# An antibody Fv against a HicB family antitoxin

The starting design is an antibody Fv that sits against a helical stretch of its target, with CDR-H3 reaching into the neighbouring loops. The target is a type II toxin-antitoxin system HicB family antitoxin from a Poribacteria bacterium. All structures and binding effects here are computed predictions, not experimental measurements.

Target: MVAMGYKDYIAHIFYSEEDGCFVGDLVGIRDIVCFHADSLEEIRTVFEETVNDYVLMCEELGRPAQKPVLENQAVAAG

Starting design: VH: QVQLVQSGAEVKKPGSSVKVSCKASGGSRGISALSWVRQAPGQGLEWMGGIVPFPGNVNYAQKFQGRVTITADESTSTAYMELSSLRSEDTAVYYCARITFLDEEILLHVWGQGTTVTVSS VL: QSVLTQPPSVSEAPRQRVTISCSGSSSNIGTLRINWYQQLPGKAPKLLIYYDDHRVSGVSDRFSGSKSGTSASLAISGLQSEDEADYYCAAADISEFTVVFGGGTQLTVL

Modelled complex:
């Protein structure tokens, strides 16, 4: 399992032998945002496009995009 | 931004099946979760079912169980809805709509243009 | 049969206010969020309001949603001719992966 970051979002990525592809999802948010790619060369691009699409969709819905729950954010709130 | 483009209008005979496609266009790979919703002439919206393509969870409205099959082909970013044993009352516009899972909610924000299916002898 | 009941039609004069009701039960409206969809003639439905009262970006503040008990309402103030459309309430249950639409309400601006 590999983690990647983009615009404050973190994705966990793993290879699914069942599906024959790489699978990722954004972590630390309540919204469900997933993506996949056939190769490691593609996965970074797909991840970034997925984050951009998620943020845009939240703007279109008129709500803030959720940000991941970070250790510092949890401590600051407490 | 993802847009949903559906296959063209179909004319079918009673007893046959129809398979409507819904392709995500505008760039990135994969299909998000999708719903299928139909609307008979002069009638309201009916949710038929939905699919989460990965890991492939599907659910159908009880009215359509046994006659509807919803599938997805991730390699082509295309989802399909197949309705079998067609009857004249299945004449309707069939829409696909992207499911967005926000804060424990199912929202249908992005819709395809609709596919008219006419069932007549 | 929809478990969410809407009046089949409502009408009101321009610049006035209309309310479209959506009646249900404790098992749907009482526990689930209500969304509202607008469908202009010949067009696909469009999400208007979600989470009972949140407007989609670009939707006029003339549109407002509310919910109380087992009933939800869509209110439209300052009615304009372009508001003539069909309006649907909807409830979704993510845990059961189901969506139910109300029967729809045809709005006429006279």
């Amino acid at each position: 399992m590999v983690a990647m970051g983009y615009k404050d979002y973190i994705a966990h990525i793993f290879y699914s032998e069942e599906d024959g592809c790489f699978v990722g999802d954004l972590v630390g948010i309540r919204d469900i945002v997933c993506f996949h790619a056939d190769s490691l060369e593609e996965i970074r691009t797909v991840f970034e496009e997925t984050v951009n699409d998620y943020v845009l969709m939240c703007e279109e819905l008129g709500r803030p995009a959720q940000k991941p729950v970070l250790e510092n954010q949890a401590v600051a709130a407490g | 931004q993802v847009q949903l483009v559906q296959s063209g209008a179909e004319v079918k005979k009673p007893g046959s099946s129809v398979k409507v496609s819904c392709k995500a266009s505008g760039g990135s790979r994969g299909i998000s979760a999708l719903s299928w919703v139909r609307q008979a002439p002069g009638q309201g919206l009916e949710w038929m079912g939905g699919i989460v393509p990965f890991p492939g969870n599907v659910n159908y409205a009880q009215k359509f169980q046994g006659r509807v099959t919803i599938t997805a082909d991730e390699s082509t970013s295309t989802a399909y809805m197949e309705l079998s044993s067609l009857r004249s009352e299945d004449t309707a516009v069939y829409y696909c709509a992207r499911i967005t899972f926000l804060d424990e909610e199912i929202l249908l924000h992005v819709w395809g243009q609709g596919t008219t299916v006419t069932v007549s002898s | 049969q929809s478990v969410l009941t809407q009046p089949p039609s409502v009408s009101e004069a321009p610049r006035q206010r209309v309310t479209i009701s959506c009646s249900g039960s404790s098992s749907n409206i009482g526990t689930l969020r209500i969304n509202w969809y607008q469908q202009l003639p010949g067009k696909a439905p469009k999400l208007l309001i979600y989470y009972d009262d949140h407007r989609v970006s670009g939707v006029s503040d003339r549109f407002s949603g509310s919910k109380s008990g087992t009933s939800a309402s869509l209110a439209i103030s300052g009615l304009q001719s372009e508001d003539e459309a069909d309006y649907y309430c909807a409830a979704a249950d993510i845990s059961e992966f189901t969506v139910v639409f109300g029967g729809g309400t045809q709005l006429t601006v006279l």

Numbering is sequential along each chain. Antibody residues are marked heavy or light; all others belong to the target.

The heavy chain meets the helix at Glu49, Asp53 and Met57, and both chains gather around its end at Glu60 and Leu61. CDR-H3 also touches the loop from Arg30 to Ile32, while CDR-H2 lies against Asp19 and Val23.

## The Arg30 loop and the helix end

The first mutant is heavy R29N + heavy D103L + light V56I. Heavy Arg29 grazes His36 and Glu42, and light Val56 rests on Leu61. Heavy Asp103 forms a salt bridge with Arg30 and hydrogen bonds to Gln66 and, through backbone, the like-charged Asp31.

The result is a large predicted loss, with no reliable placement of the antibody. Removing the carboxylate beside Arg30 is a plausible cause, though the three effects cannot be separated.

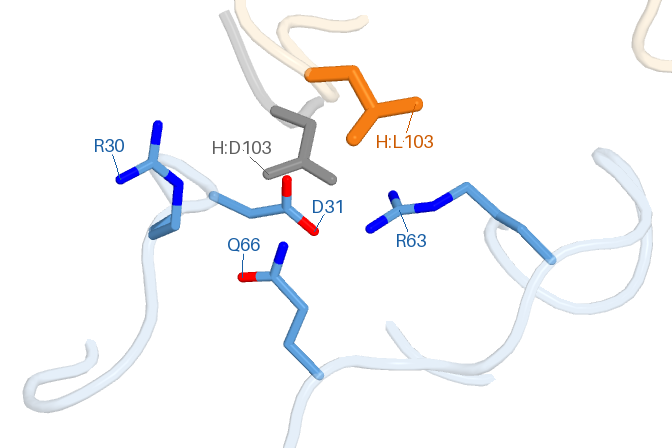
Heavy D103L, with the old side chain gray, the new one orange, and target Arg30, Asp31, Arg63 and Gln66 blue. Throughout, dashed lines are the polar contacts of just the one model drawn; the text goes by what most predictions agree on, which may be fewer bonds.

Heavy H109Y + light V56W enlarges two residues that touch Leu61; the histidine also contacts and hydrogen bonds to Glu60. The pair is predicted to weaken binding. No trustworthy pose emerges, so crowding at the helix end is only a guess.

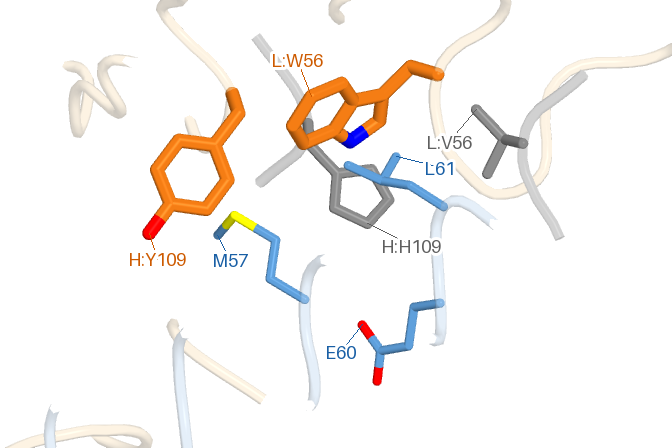
Heavy H109Y + light V56W beside target Met57, Glu60 and Leu61.

Heavy D103R + heavy H109K + light S57N changes the Arg30 partner, the histidine on Glu60, and a serine that hydrogen bonds to the backbone of Glu59, Glu60 and Gly62. A large predicted loss follows, again without a dependable pose. Placing arginine opposite Arg30 may turn attraction into repulsion, although the other replacements could contribute.

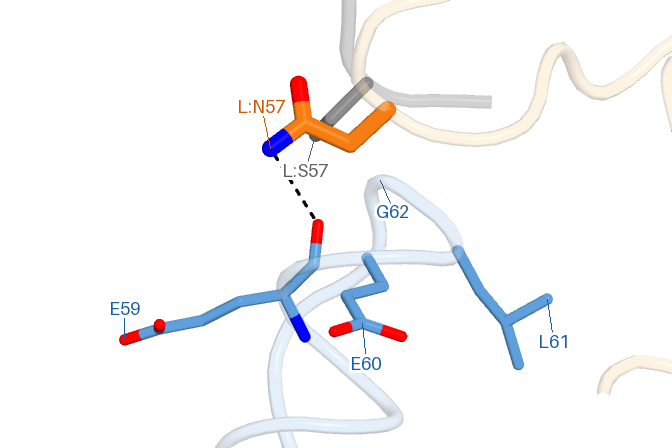
Light S57N with target Glu59, Glu60, Leu61 and Gly62.

## The strands and the helix face

Heavy F54V shrinks the aromatic residue lying against Asp19 and Val23. It gives a predicted gain and becomes the current lead. Valine keeps Asp19 and reaches Cys21 and His36, suggesting that a compact hydrophobic group fits these strands better. Meanwhile, heavy Glu74 leaves His36, and heavy Glu104 loses its salt bridge to Arg30.

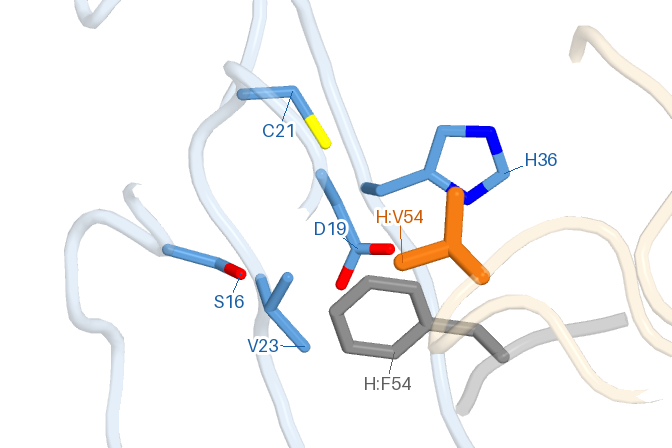
Heavy F54V among target Ser16, Asp19, Cys21, Val23 and His36.

Heavy R98N replaces the arginine that pairs with Asp53 on the helix. Binding is predicted to weaken. Asparagine makes no lasting target contact, probably because it has neither the reach nor the charge to engage that carboxylate.

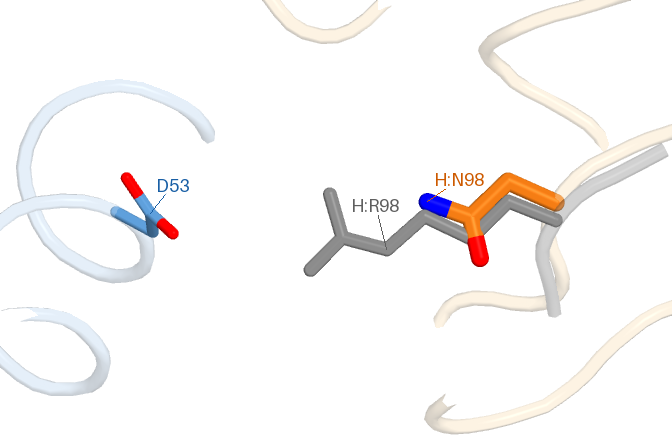
Heavy R98N opposite target Asp53.

Next comes heavy S28P + heavy I106L + light S57I. Heavy Ser28 touches Glu49 and hydrogen bonds to Thr50, heavy Ile106 has no stable contact, and light Ser57 lies on Glu60, sharing a main-chain hydrogen bond.

This mutant is predicted to strengthen binding, and all three replacements carry forward. Proline sits against Glu49 and Asp53, light Ile57 keeps the main-chain bond and adds Gly62, and heavy Leu106 stays unengaged. Heavy Phe101 loses its backbone bond to Ile32. A stiffer CDR-H1 or fuller packing at the helix end could be responsible, but neither is tested alone.

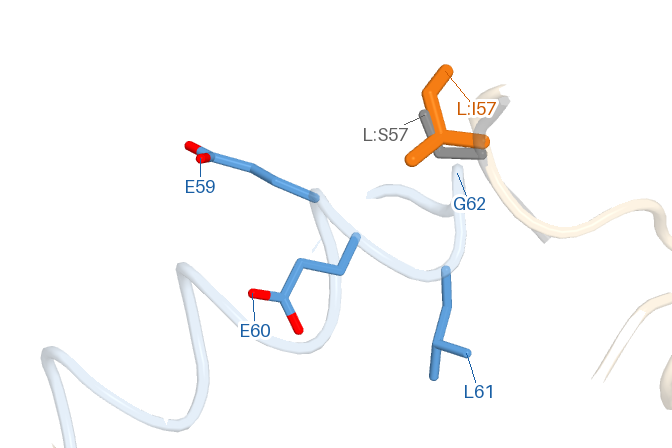
Light S57I next to target Glu59, Glu60, Leu61 and Gly62.

## CDR-H2 and the surface around Leu61 and Arg63

Heavy V58I alters a CDR-H2 residue with no persistent target contact. Predicted binding is essentially unchanged, and the current lead stays. Heavy Glu74 regains His36, but the isoleucine finds no partner, which probably explains the indifference.

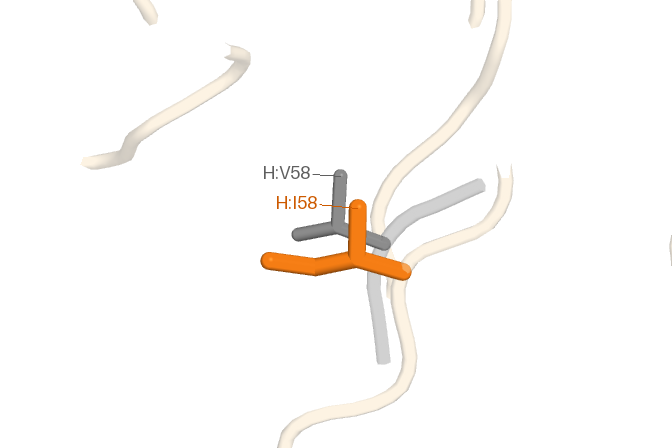
Heavy V58I, with no target residue near enough to draw.

Light Y50G removes a framework ring that lies against Leu61 and Arg63 and hydrogen bonds to the Leu61 backbone. The outcome is a predicted loss. Glycine holds none of these contacts, and nearby adjustments, including a new bond from light His54 to that backbone, apparently cannot make up for the ring.

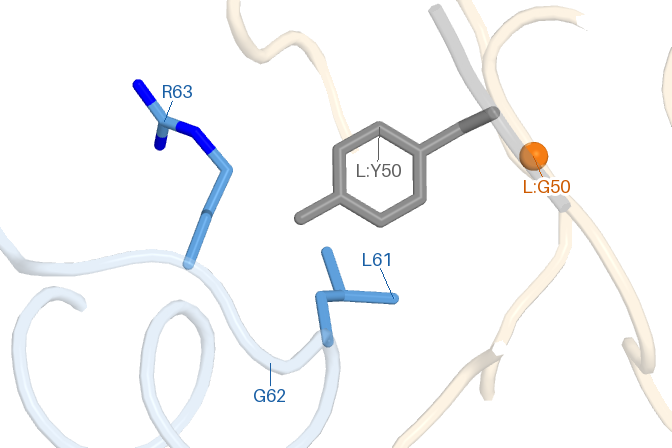
Light Y50G facing target Leu61, Gly62 and Arg63.

Heavy P55R + heavy T100A changes residues that only brush Asp19 and Met57, respectively. The prediction stays about level, so neither is kept. Arginine skims Asp19 and Asp25 without forming a salt bridge, while alanine settles on Met57. Heavy Val54 trades Asp19 for Val23 and Cys34, and heavy Leu107 leaves Leu61, so the shifts may cancel.

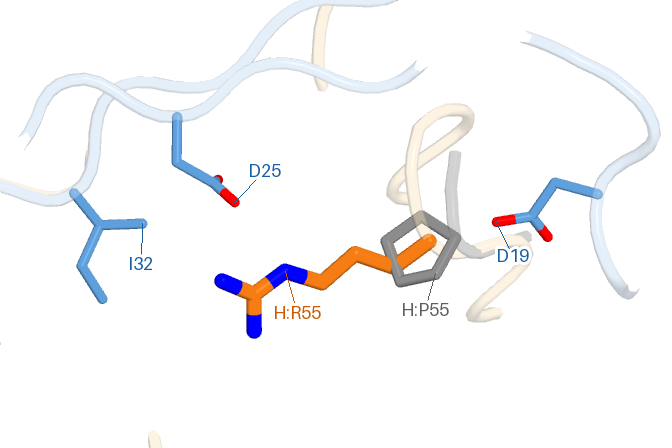
Heavy P55R near target Asp19, Asp25 and Ile32.

Heavy R98K + heavy D103M + light R55S replaces the salt-bridge partners of Asp53 and Arg30, along with an arginine that grazes Leu61. Together they are predicted to weaken binding. Lysine still pairs with Asp53, and serine remains peripheral. Methionine keeps the backbone bond to Asp31 but gives up Arg30, making the missing charge the likeliest, though unproven, cause.

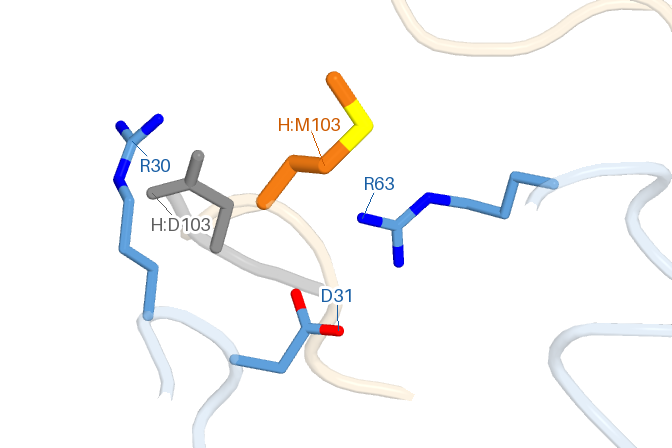
Heavy D103M with target Arg30, Asp31 and Arg63.

Light Y50W returns to the tyrosine on Leu61 and Arg63. There is no appreciable predicted change, and tyrosine is retained. Tryptophan reproduces both the packing and the hydrogen bond, while heavy Asp103 switches its salt bridge from Arg30 to Arg63. Taken with the glycine result, this suggests that the site suits an aromatic hydrogen-bond donor.

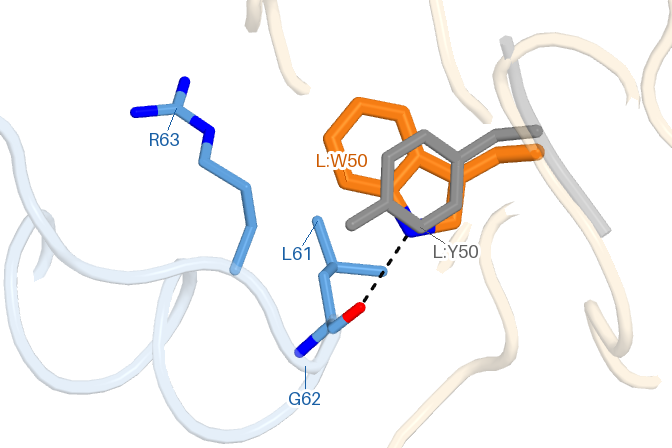
Light Y50W against target Leu61, Gly62 and Arg63.

## CDR-H1, CDR-H3 and the light-chain loops

Light I94V trims a CDR-L3 residue that just reaches Ile32. The replacement is neutral in the prediction and is not adopted. Valine has no consistent contact, so the original touch probably contributes little.

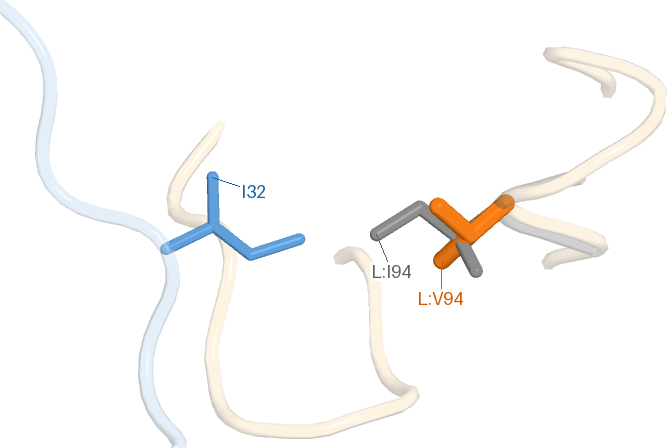
Light I94V near target Ile32.

Heavy R29F replaces an arginine that, in the current lead, forms a salt bridge with Glu42, lies against Val46 and makes a backbone hydrogen bond to Glu49. The predicted loss is large. Phenylalanine finds no stable contact, presumably because this acidic surface suits a long, positive side chain. A residue that looks marginal in the starting pose can thus matter in a later one.

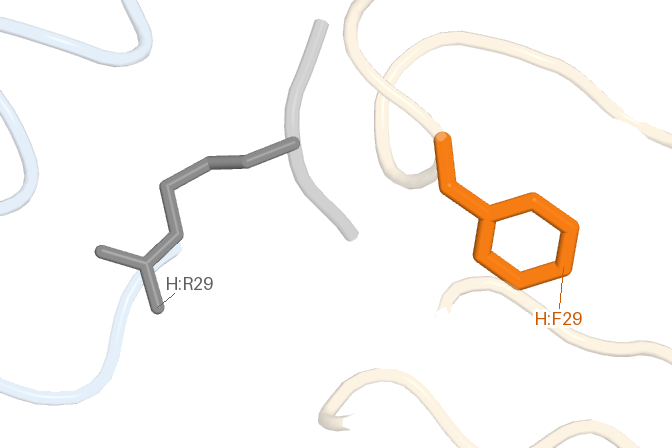
Heavy R29F, with the old binder laid onto the new pose and no target residue close enough to draw.

In heavy L102W + light I57L, the original leucine touches Asp31, Leu61 and Arg63, and the isoleucine touches Glu60 and Gly62. The mutant shows a predicted loss. Tryptophan keeps the old contacts and adds Tyr54, Met57 and Cys58, but heavy Leu107 loses Leu61, and light Leu57 loses Gly62 while keeping its backbone bond. The bulky ring may displace its neighbour, or the light-chain replacement may be the costly one; more contacts alone do not ensure a predicted gain.

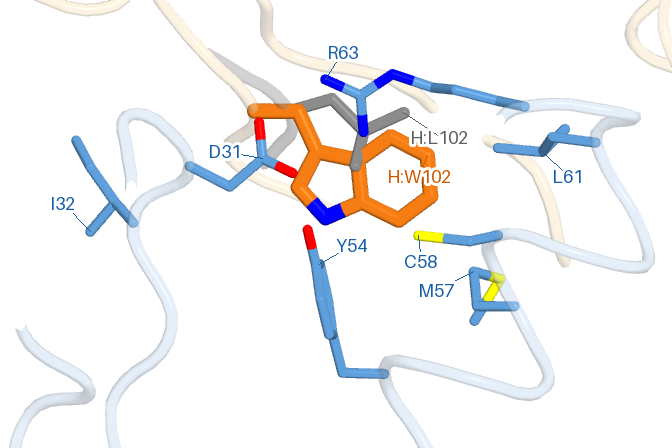
Heavy L102W amid target Asp31, Ile32, Tyr54, Met57, Cys58, Leu61 and Arg63.

Heavy E105G + light R33K changes two residues without sustained target contacts. The pair is predicted to strengthen binding and becomes the current lead. Neither new residue engages the target. Elsewhere, heavy Arg29 adds Thr45, heavy Glu74 regains His36, and heavy Asp103 approaches the like-charged Asp31. These contacts do not clearly explain the gain; an indirect effect on loop shape is possible.

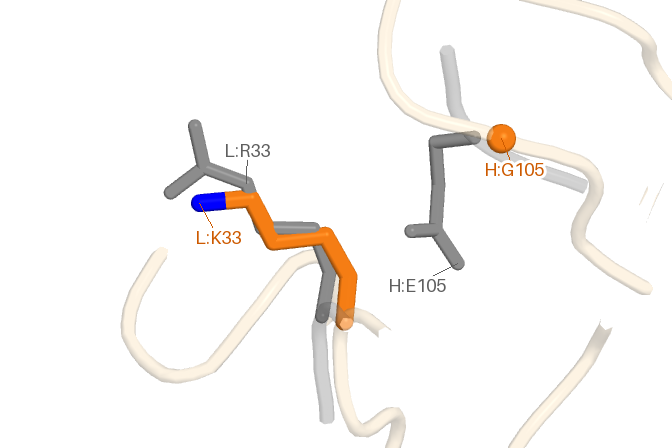
Heavy E105G + light R33K, with no target residue within drawing range.

## The whole interface

The best design overall carries heavy S28P + F54V + E105G + I106L and light R33K + S57I. It represents a large predicted gain over the start, with an interface modelled at moderate confidence.

Final design: VH: QVQLVQSGAEVKKPGSSVKVSCKASGGPRGISALSWVRQAPGQGLEWMGGIVPVPGNVNYAQKFQGRVTITADESTSTAYMELSSLRSEDTAVYYCARITFLDEGLLLHVWGQGTTVTVSS VL: QSVLTQPPSVSEAPRQRVTISCSGSSSNIGTLKINWYQQLPGKAPKLLIYYDDHRVIGVSDRFSGSKSGTSASLAISGLQSEDEADYYCAAADISEFTVVFGGGTQLTVL

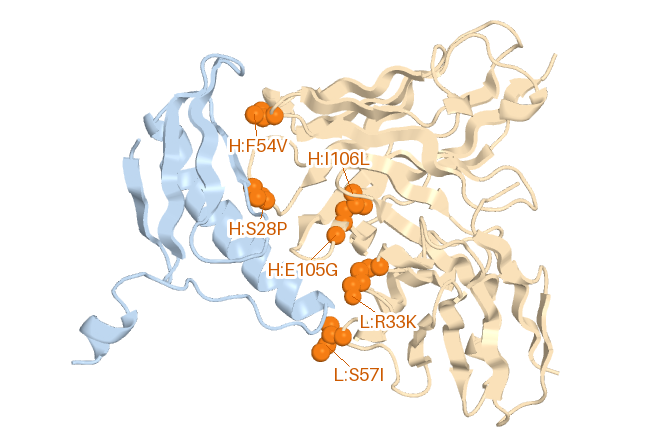
The final complex, with the target pale blue, the binder pale orange and side chains that differ from the start as orange spheres.

The predictions favor positive side chains along the acidic helix: heavy Arg29, which now pairs with Glu49, and heavy Arg98 opposite Asp53. Between Arg30 and Arg63 they appear to favor the negative charge of heavy Asp103, although it is never replaced alone. Around Leu61, light position 50 suits an aromatic hydrogen-bond donor, with heavy Leu107, heavy His109 and light Val56 packed nearby. On the strands, compact valine is preferred to phenylalanine at heavy 54.

Heavy Pro28 and light Ile57 contact the helix and its end, but are supported only as a group with heavy Leu106. Heavy Gly105 and light Lys33 are likewise supported only as a pair. The predictions argue against removing the charge at heavy 29, 98 or 103 and against stripping the ring from light 50. More tentatively, they discourage larger aromatics at heavy 102, heavy 109 and light 56.